# Interface swaps in a minibinder against a CheY-like receiver domain

The target is the CheY chemotaxis protein, or a CheY-like receiver (REC) domain, from Sphingobacteriaceae.

Target sequence: MLLEKLNTVLCVNDNEITLFILKRTISKANFAEQIVEKKDGNEAFRYCQQLVDKGEYLNGNYPKVIFLDLQMPVLDGWEFMDQFTTRIWPFFKETKIVITSQSVDQSDILRAEKYPFVIDFLKHPISVNYLLQLHGALMKEYNLHNCPE

Starting binder sequence: SYTEELKQNIKDTQFLLRKLKNNKSPIIIELKAQMKVMVKKLEKLAGKPSDSPEVEEEKKKGVDKADKLIQKVIEEILKEAQ

Binding was never measured, and all structures and outcomes described here came from computational prediction.

## 1. D12->E + L16->F

Scoring D12->E + L16->F suggested far poorer binding than the starting design, which remained the running best. On binder helix 1, D12 had rested against target F20 and formed a salt bridge with target R24. The longer E12 kept the F20 contact but lost the bridge. Binder F16 reached target E16 and I17 as well as leucine's partner, F20.

Contacts appeared elsewhere, including a hydrogen bond from binder E5 to target S27, but binder F15 lost its packing against target E16 and F20. The added ring may have crowded its neighbor.

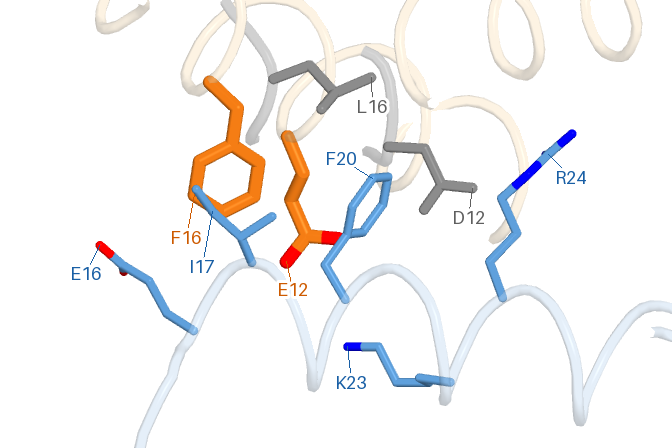
Binder L16->F + D12->E near target E16, I17, F20 and R24, with old side chains gray, new ones orange and target residues blue. Throughout, dashed lines are the polar contacts of just the one model drawn; the text follows the consensus of the predictions, so the two can differ.

## 2. F15->V + I70->Y

The F15->V + I70->Y variant was predicted to lose affinity relative to the running best. Binder F15 had covered target E16, I17 and F20, whereas valine reached only F20. On binder helix 3, Y70 lay against target R24 as isoleucine had. The binder shifted, parting its I74 from target F20 and its L78 from target I21. Valine was plausibly too small for this surface, although either swap could have caused the shift.

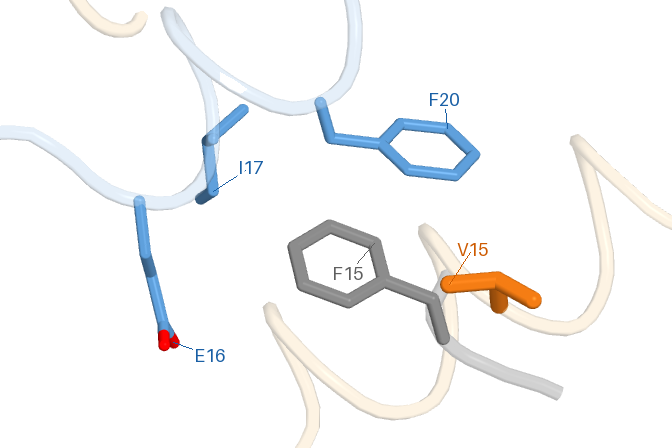
Binder F15->V beside target E16, I17 and F20.

## 3. D12->F + F15->L

The modeled complex suggested that D12->F + F15->L greatly loosened binding versus the running best. The variant could not be placed reliably, so its contacts were unknown. Phenylalanine could not replace the salt bridge from binder D12 to target R24, and leucine offered less surface than binder F15 had spread over target E16, I17 and F20. Either change may have mattered.

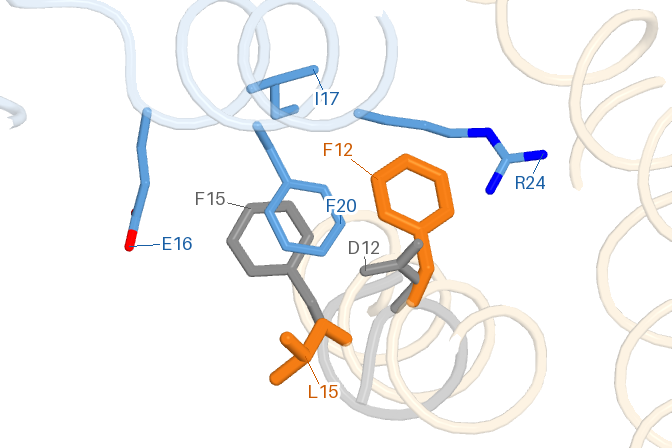
Binder D12->F + F15->L with target E16, I17, F20 and R24.

## 4. I74->L + Q82->R

Scoring I74->L + Q82->R suggested much poorer binding than the running best. Binder I74, on helix 3, had sat against the hydrophobic target residues F20 and I21, while Q82, at the binder's tail, only grazed target K123. No dependable arrangement emerged for the variant. Leucine's different branching may have fitted less well, and arginine may have been unwelcome near a lysine.

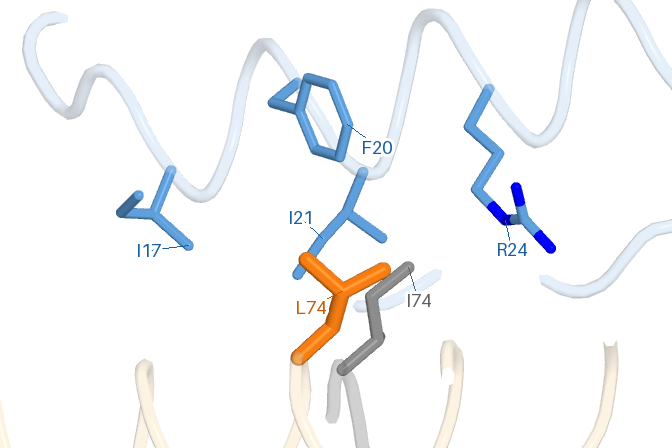
Binder I74->L near target I17, F20, I21 and R24.

## 5. F15->R + D67->Y

The F15->R + D67->Y variant was expected to lose much of the running best's affinity. Binder D67, on helix 3, had formed salt bridges with target R24 and K28, which neutral tyrosine could not reproduce. Binder R15 put a charge where a ring had covered target I17 and F20. Both changes looked chemically unfavorable, but the modeled position was too uncertain to confirm either explanation.

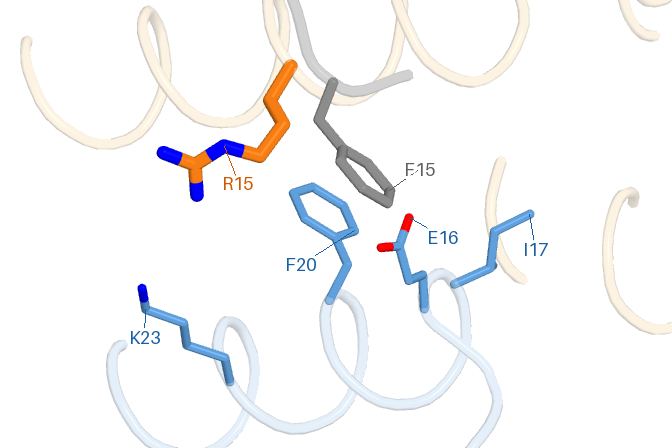
Binder F15->R with target E16, I17, F20 and K23.

## 6. D67->E + Q71->R

Modeling suggested that D67->E + Q71->R sharply loosened binding compared with the running best. The binder found no well-defined site. Glutamate kept the charge that binder D67 had offered target R24 and K28, but held it farther from the helix. Binder Q71 had only brushed R24, and an arginine there might have repelled it.

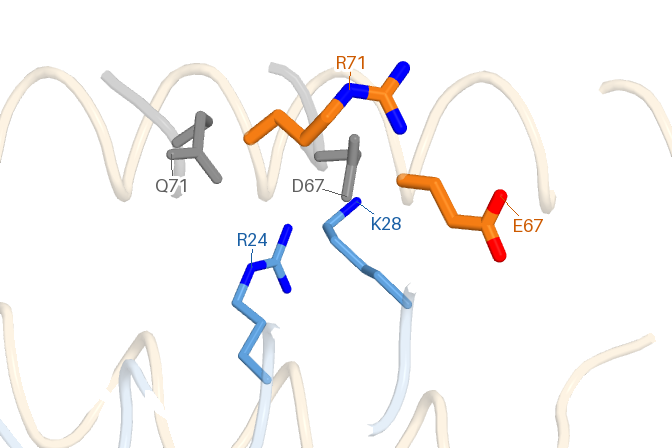
Binder D67->E + Q71->R, laid onto the earlier design's pose, beside target R24 and K28.

## 7. D12->I + K19->R

Scoring D12->I + K19->R pointed to far poorer predicted binding than the running best. Binder helix 1 had been held by salt bridges from D12 to target R24 and from K19 to target E16. Arginine preserved the positive charge, whereas isoleucine removed the acid. That made D12->I the likelier cause, although the variant gave no trustworthy complex in which to check.

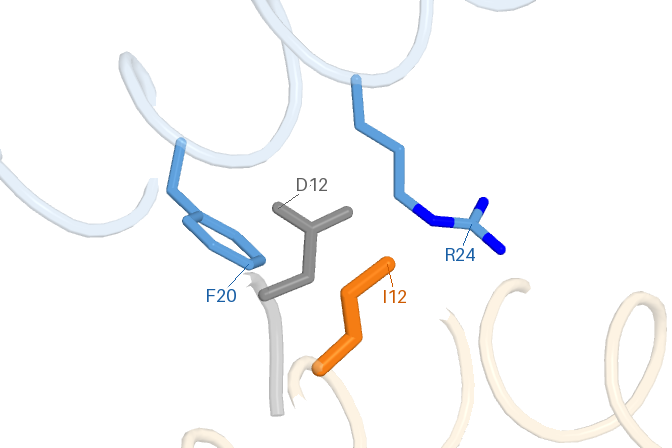
Binder D12->I next to target F20 and R24.

## 8. D12->G + I74->L

The D12->G + I74->L variant was predicted to have less affinity than the running best. Binder G12 lost the salt bridge to target R24 and scarcely reached target F20. Binder L74 still met target F20 and I21, so leucine could make isoleucine's contacts.

The binder moved, gaining hydrogen bonds to target R24 through its D67 and Q71, while its F15 slipped off target E16 and F20. These new polar contacts apparently did not make up for the lost bridge and packing.

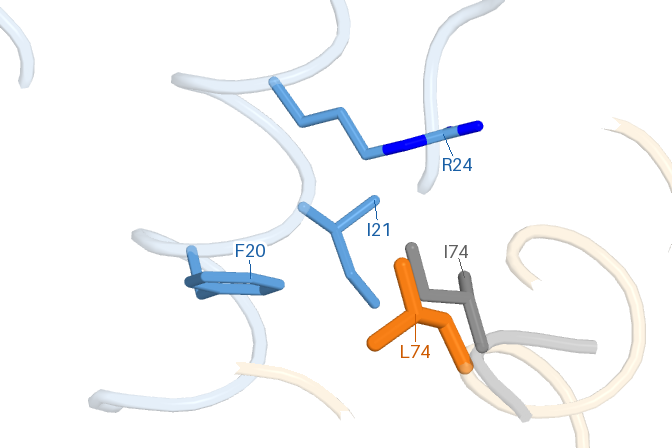
Binder I74->L with target F20, I21 and R24.

## 9. L16->S + L78->F

The model suggested that L16->S + L78->F, versus the running best, loosened binding severely. Binder L16 had leaned on target F20, and binder L78, late in helix 3, on target I21 and P125. The variant's placement was unresolved. Small, polar serine probably covered F20 poorly, and phenylalanine may have been too bulky for the space that L78 had filled.

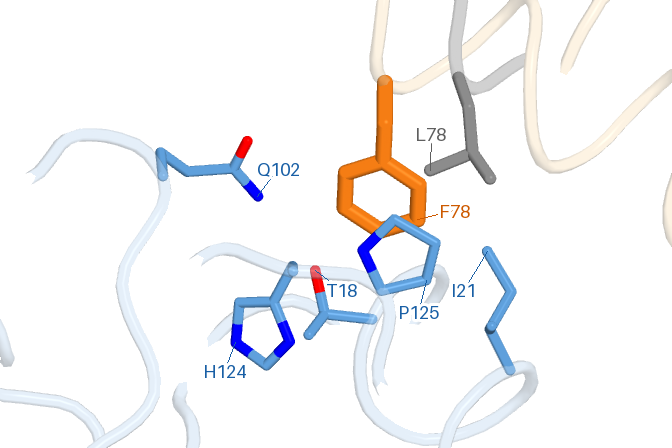
Binder L78->F among target T18, I21, Q102, H124 and P125.

## 10. F15->M + D67->H

Scoring F15->M + D67->H suggested binding far poorer than that of the running best. No reliable contacts could be read from the model. Methionine kept binder position 15 hydrophobic but lacked the flat ring that had covered target E16, I17 and F20. Histidine, being mostly neutral, was unlikely to replace binder D67 as a partner for target R24 and K28.

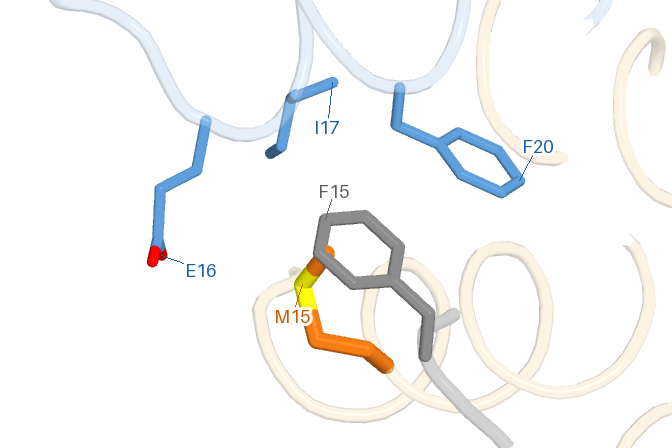
Binder F15->M, overlaid on the earlier design's pose, near target E16, I17 and F20.

## 11. I74->N + L78->F

The I74->N + L78->F variant was computed to lose a great deal of affinity against the running best, still the starting design. Binder I74 and L78 had together covered target I21, with I74 also meeting target F20. The variant settled into no clear position. Burying a polar amide against that hydrophobic patch was probably costly, though its effect could not be separated from that of the larger F78.

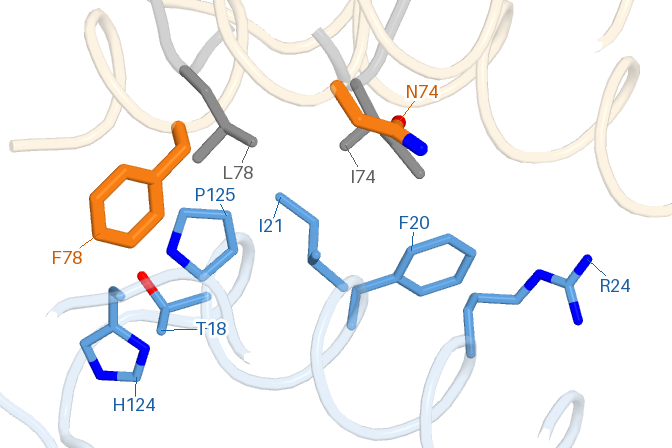
Binder L78->F + I74->N near target F20, I21, H124 and P125.

## 12. F15->W + K19->L

The modeled complex suggested that F15->W + K19->L tightened binding versus the running best, and both swaps were carried forward. Binder W15 lay against target E16 and F20. Binder L19 gave up lysine's salt bridge to target E16 and instead met target I17, which F15 had previously covered.

The bridge was therefore dispensable in this pairing. A broad ring with a hydrophobic neighbor one helical turn away may have buried the patch better, but neither swap could be credited alone.

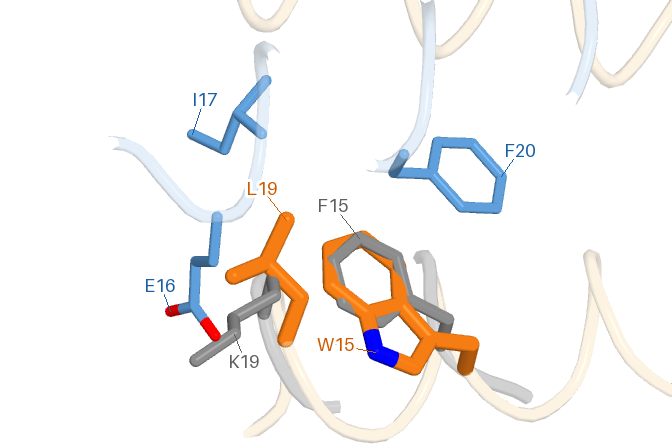
Binder F15->W + K19->L beside target E16, I17 and F20.

## 13. L16->R + I77->V

Scoring L16->R + I77->V suggested much poorer binding than the new running best. In that design, binder L16 touched target F20 and binder I77, on helix 3, touched target I17. The variant could not be positioned with any certainty. Arginine may have brought a charge into a hydrophobic contact, and the shorter valine may have fallen short of I17.

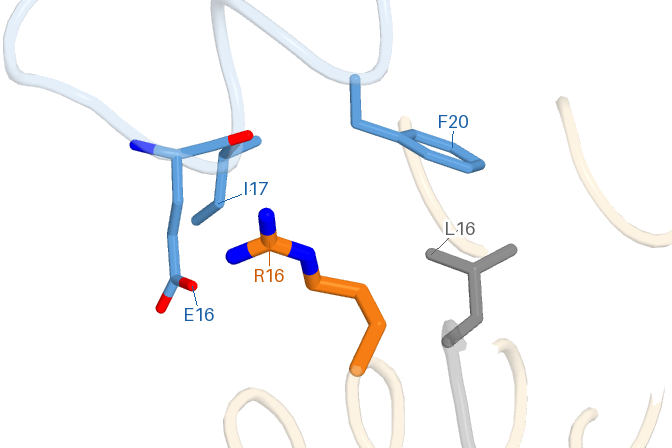
Binder L16->R, placed on the earlier design's pose, with target E16, I17 and F20.

## 14. L16->M + D67->E

The L16->M + D67->E variant was predicted to fall far below the running best in affinity. Both swaps were conservative, keeping a hydrophobic residue where the binder had faced target F20 and an acid where it had faced target R24 and K28. Even so, no convincing complex formed. Exact shape and length may have mattered, but there were no new contacts to explain the loss.

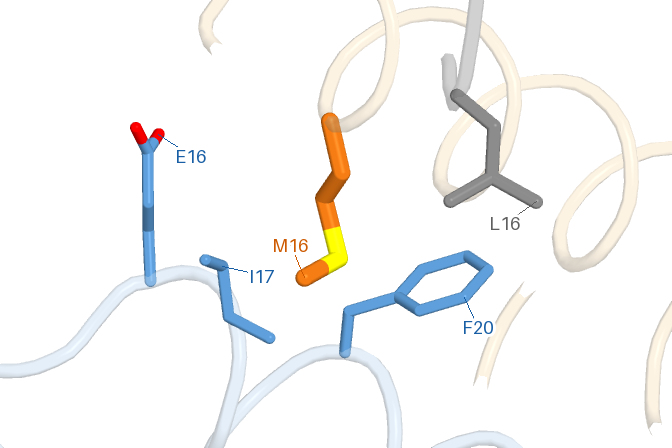
Binder L16->M, superimposed on the earlier design's pose, near target E16, I17 and F20.

## 15. L19->Y + Q71->N

The modeled complex suggested that L19->Y + Q71->N tightened binding relative to the running best, so both swaps were kept alongside binder W15. Binder Y19 retained leucine's contact with target I17 and extended it to target E16. Binder N71 lightly brushed target R24, where glutamine had made no lasting contact.

Tyrosine's ring and polar tip plausibly suited a site where a hydrophobic residue adjoined an acid. The contacts pointed toward Y19 as the main contributor, although no variant isolated it.

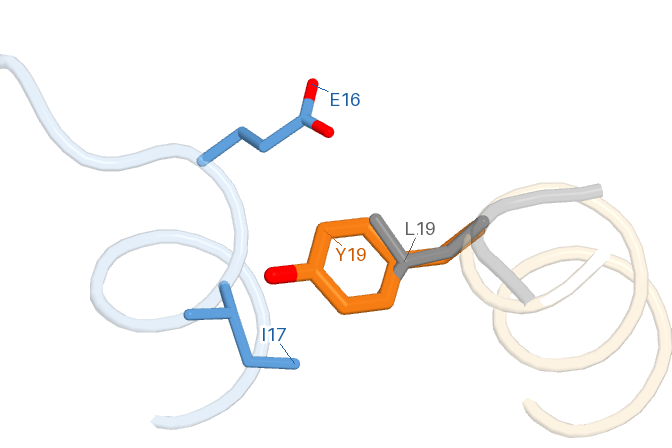
Binder L19->Y next to target E16 and I17.

## 16. L16->Q + D67->E

Scoring L16->Q + D67->E suggested far poorer binding than the updated running best. The variant's binding mode was left undetermined. Glutamine made binder position 16 polar where leucine had met target F20, and E67 lengthened the binder acid that had paired with target R24 and K28. Every variant containing D67->E had fared much worse, but always with a second swap that could have been responsible.

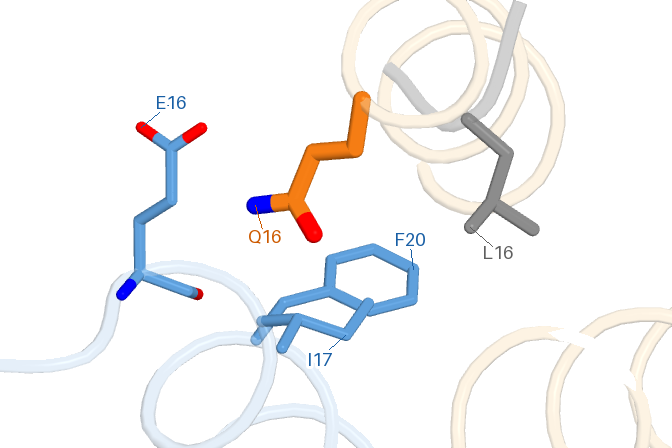
Binder L16->Q, laid onto the earlier design's pose, with target E16, I17 and F20.

## 17. D12->E + Y19->D

The D12->E + Y19->D variant was expected to lose affinity heavily relative to the running best. This time binder E12 kept both the contact with target F20 and the salt bridge to target R24. Binder D19, however, lost tyrosine's packing against target E16 and I17 and set a negative charge close to E16. Repulsion and lost coverage were the likeliest causes. Target R24 also exchanged its hydrogen bond with binder N9 for one with binder N71.

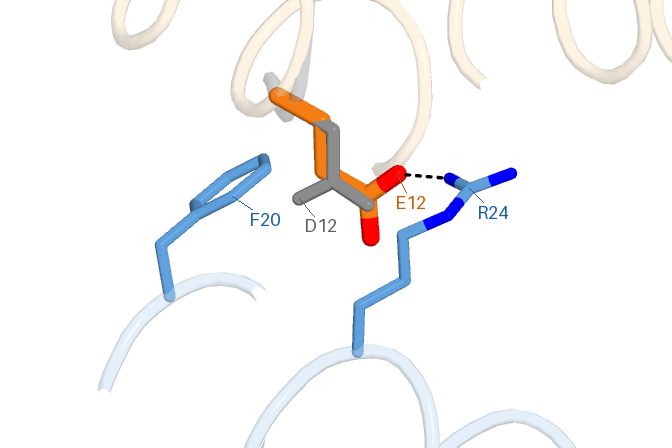
Binder D12->E beside target F20 and R24.

## 18. D12->A + Y19->D

Modeling suggested that D12->A + Y19->D greatly loosened binding versus the running best. The complex was too uncertain for its contacts to be interpreted. Alanine left binder position 12 without an acid for target R24, while aspartate again replaced the binder ring covering target E16 and I17. Helix 1 may thus have lost an attraction at one end of its contact surface and gained a repulsion at the other.

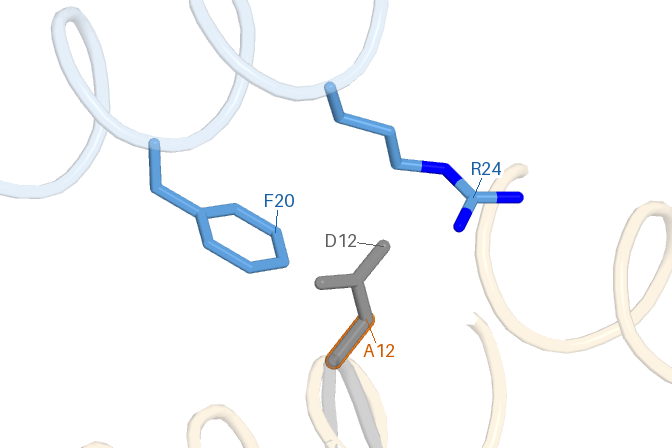
Binder D12->A, overlaid on the earlier design's pose, near target F20 and R24.

## 19. E5->W + W15->R

Scoring E5->W + W15->R suggested much poorer binding than the running best. Binder E5, early in helix 1, had only skimmed target K28, whereas binder W15 by now spanned target E16, I17 and F20. The model found no secure placement for the variant. Replacing that central ring with a charged side chain seemed the greater disruption, though a bulky W5 could also have contributed.

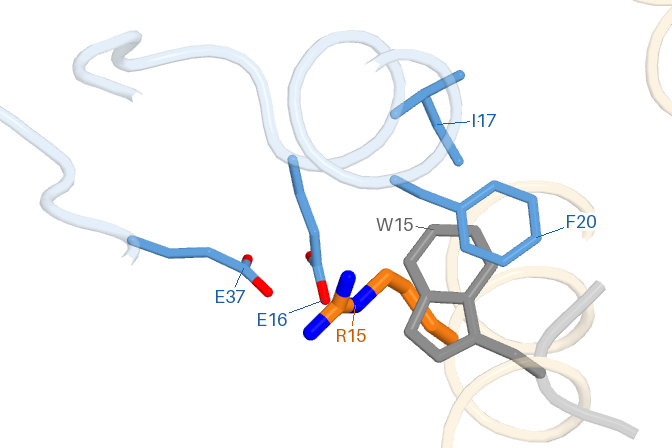
Binder W15->R with target E16, I17, F20 and E37.

## The final design

The overall best was variant 15, which differed from the start by F15->W + K19->Y + Q71->N. It was predicted to bind far better than the starting design, and its interface was modeled with confidence.

Final binder sequence: SYTEELKQNIKDTQWLLRYLKNNKSPIIIELKAQMKVMVKKLEKLAGKPSDSPEVEEEKKKGVDKADKLINKVIEEILKEAQ

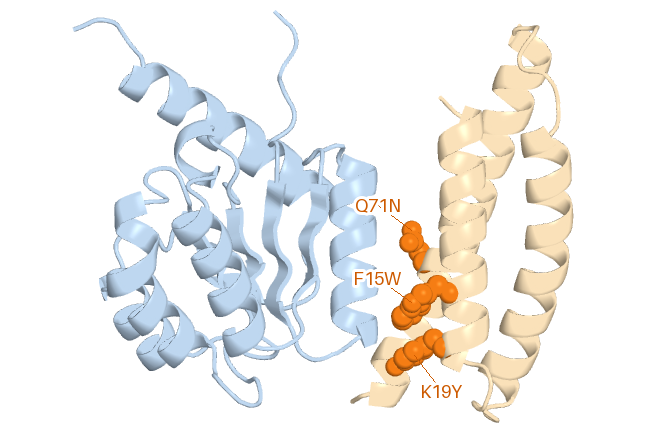
The whole final complex, with the target pale blue, the binder pale orange and the side chains from F15->W + K19->Y + Q71->N as orange spheres.

## What this target wants from a binder

The predictions favored hydrophobic cover for the target's helical patch of I17, F20 and I21. Binder helix 1 supplied an aromatic W15 across target E16, I17 and F20, with L16 against F20 and Y19 over E16 and I17. Binder helix 3 added aliphatic side chains: I74 on target F20 and I21, I77 on I17, and L78 on I21.

They also favored keeping short acids opposite the target's basic residues, with binder D12 paired to target R24 and binder D67 to both R24 and K28. Binder N9 added hydrogen bonds to those same residues, and binder I70 lay along R24.

The predictions argued against an acid at binder position 19 near target E16, a nonaromatic residue at 15, and replacing binder D12, L16, D67, I74 or L78, even with similar side chains. Because swaps always came in pairs, these preferences for individual positions remain inferences.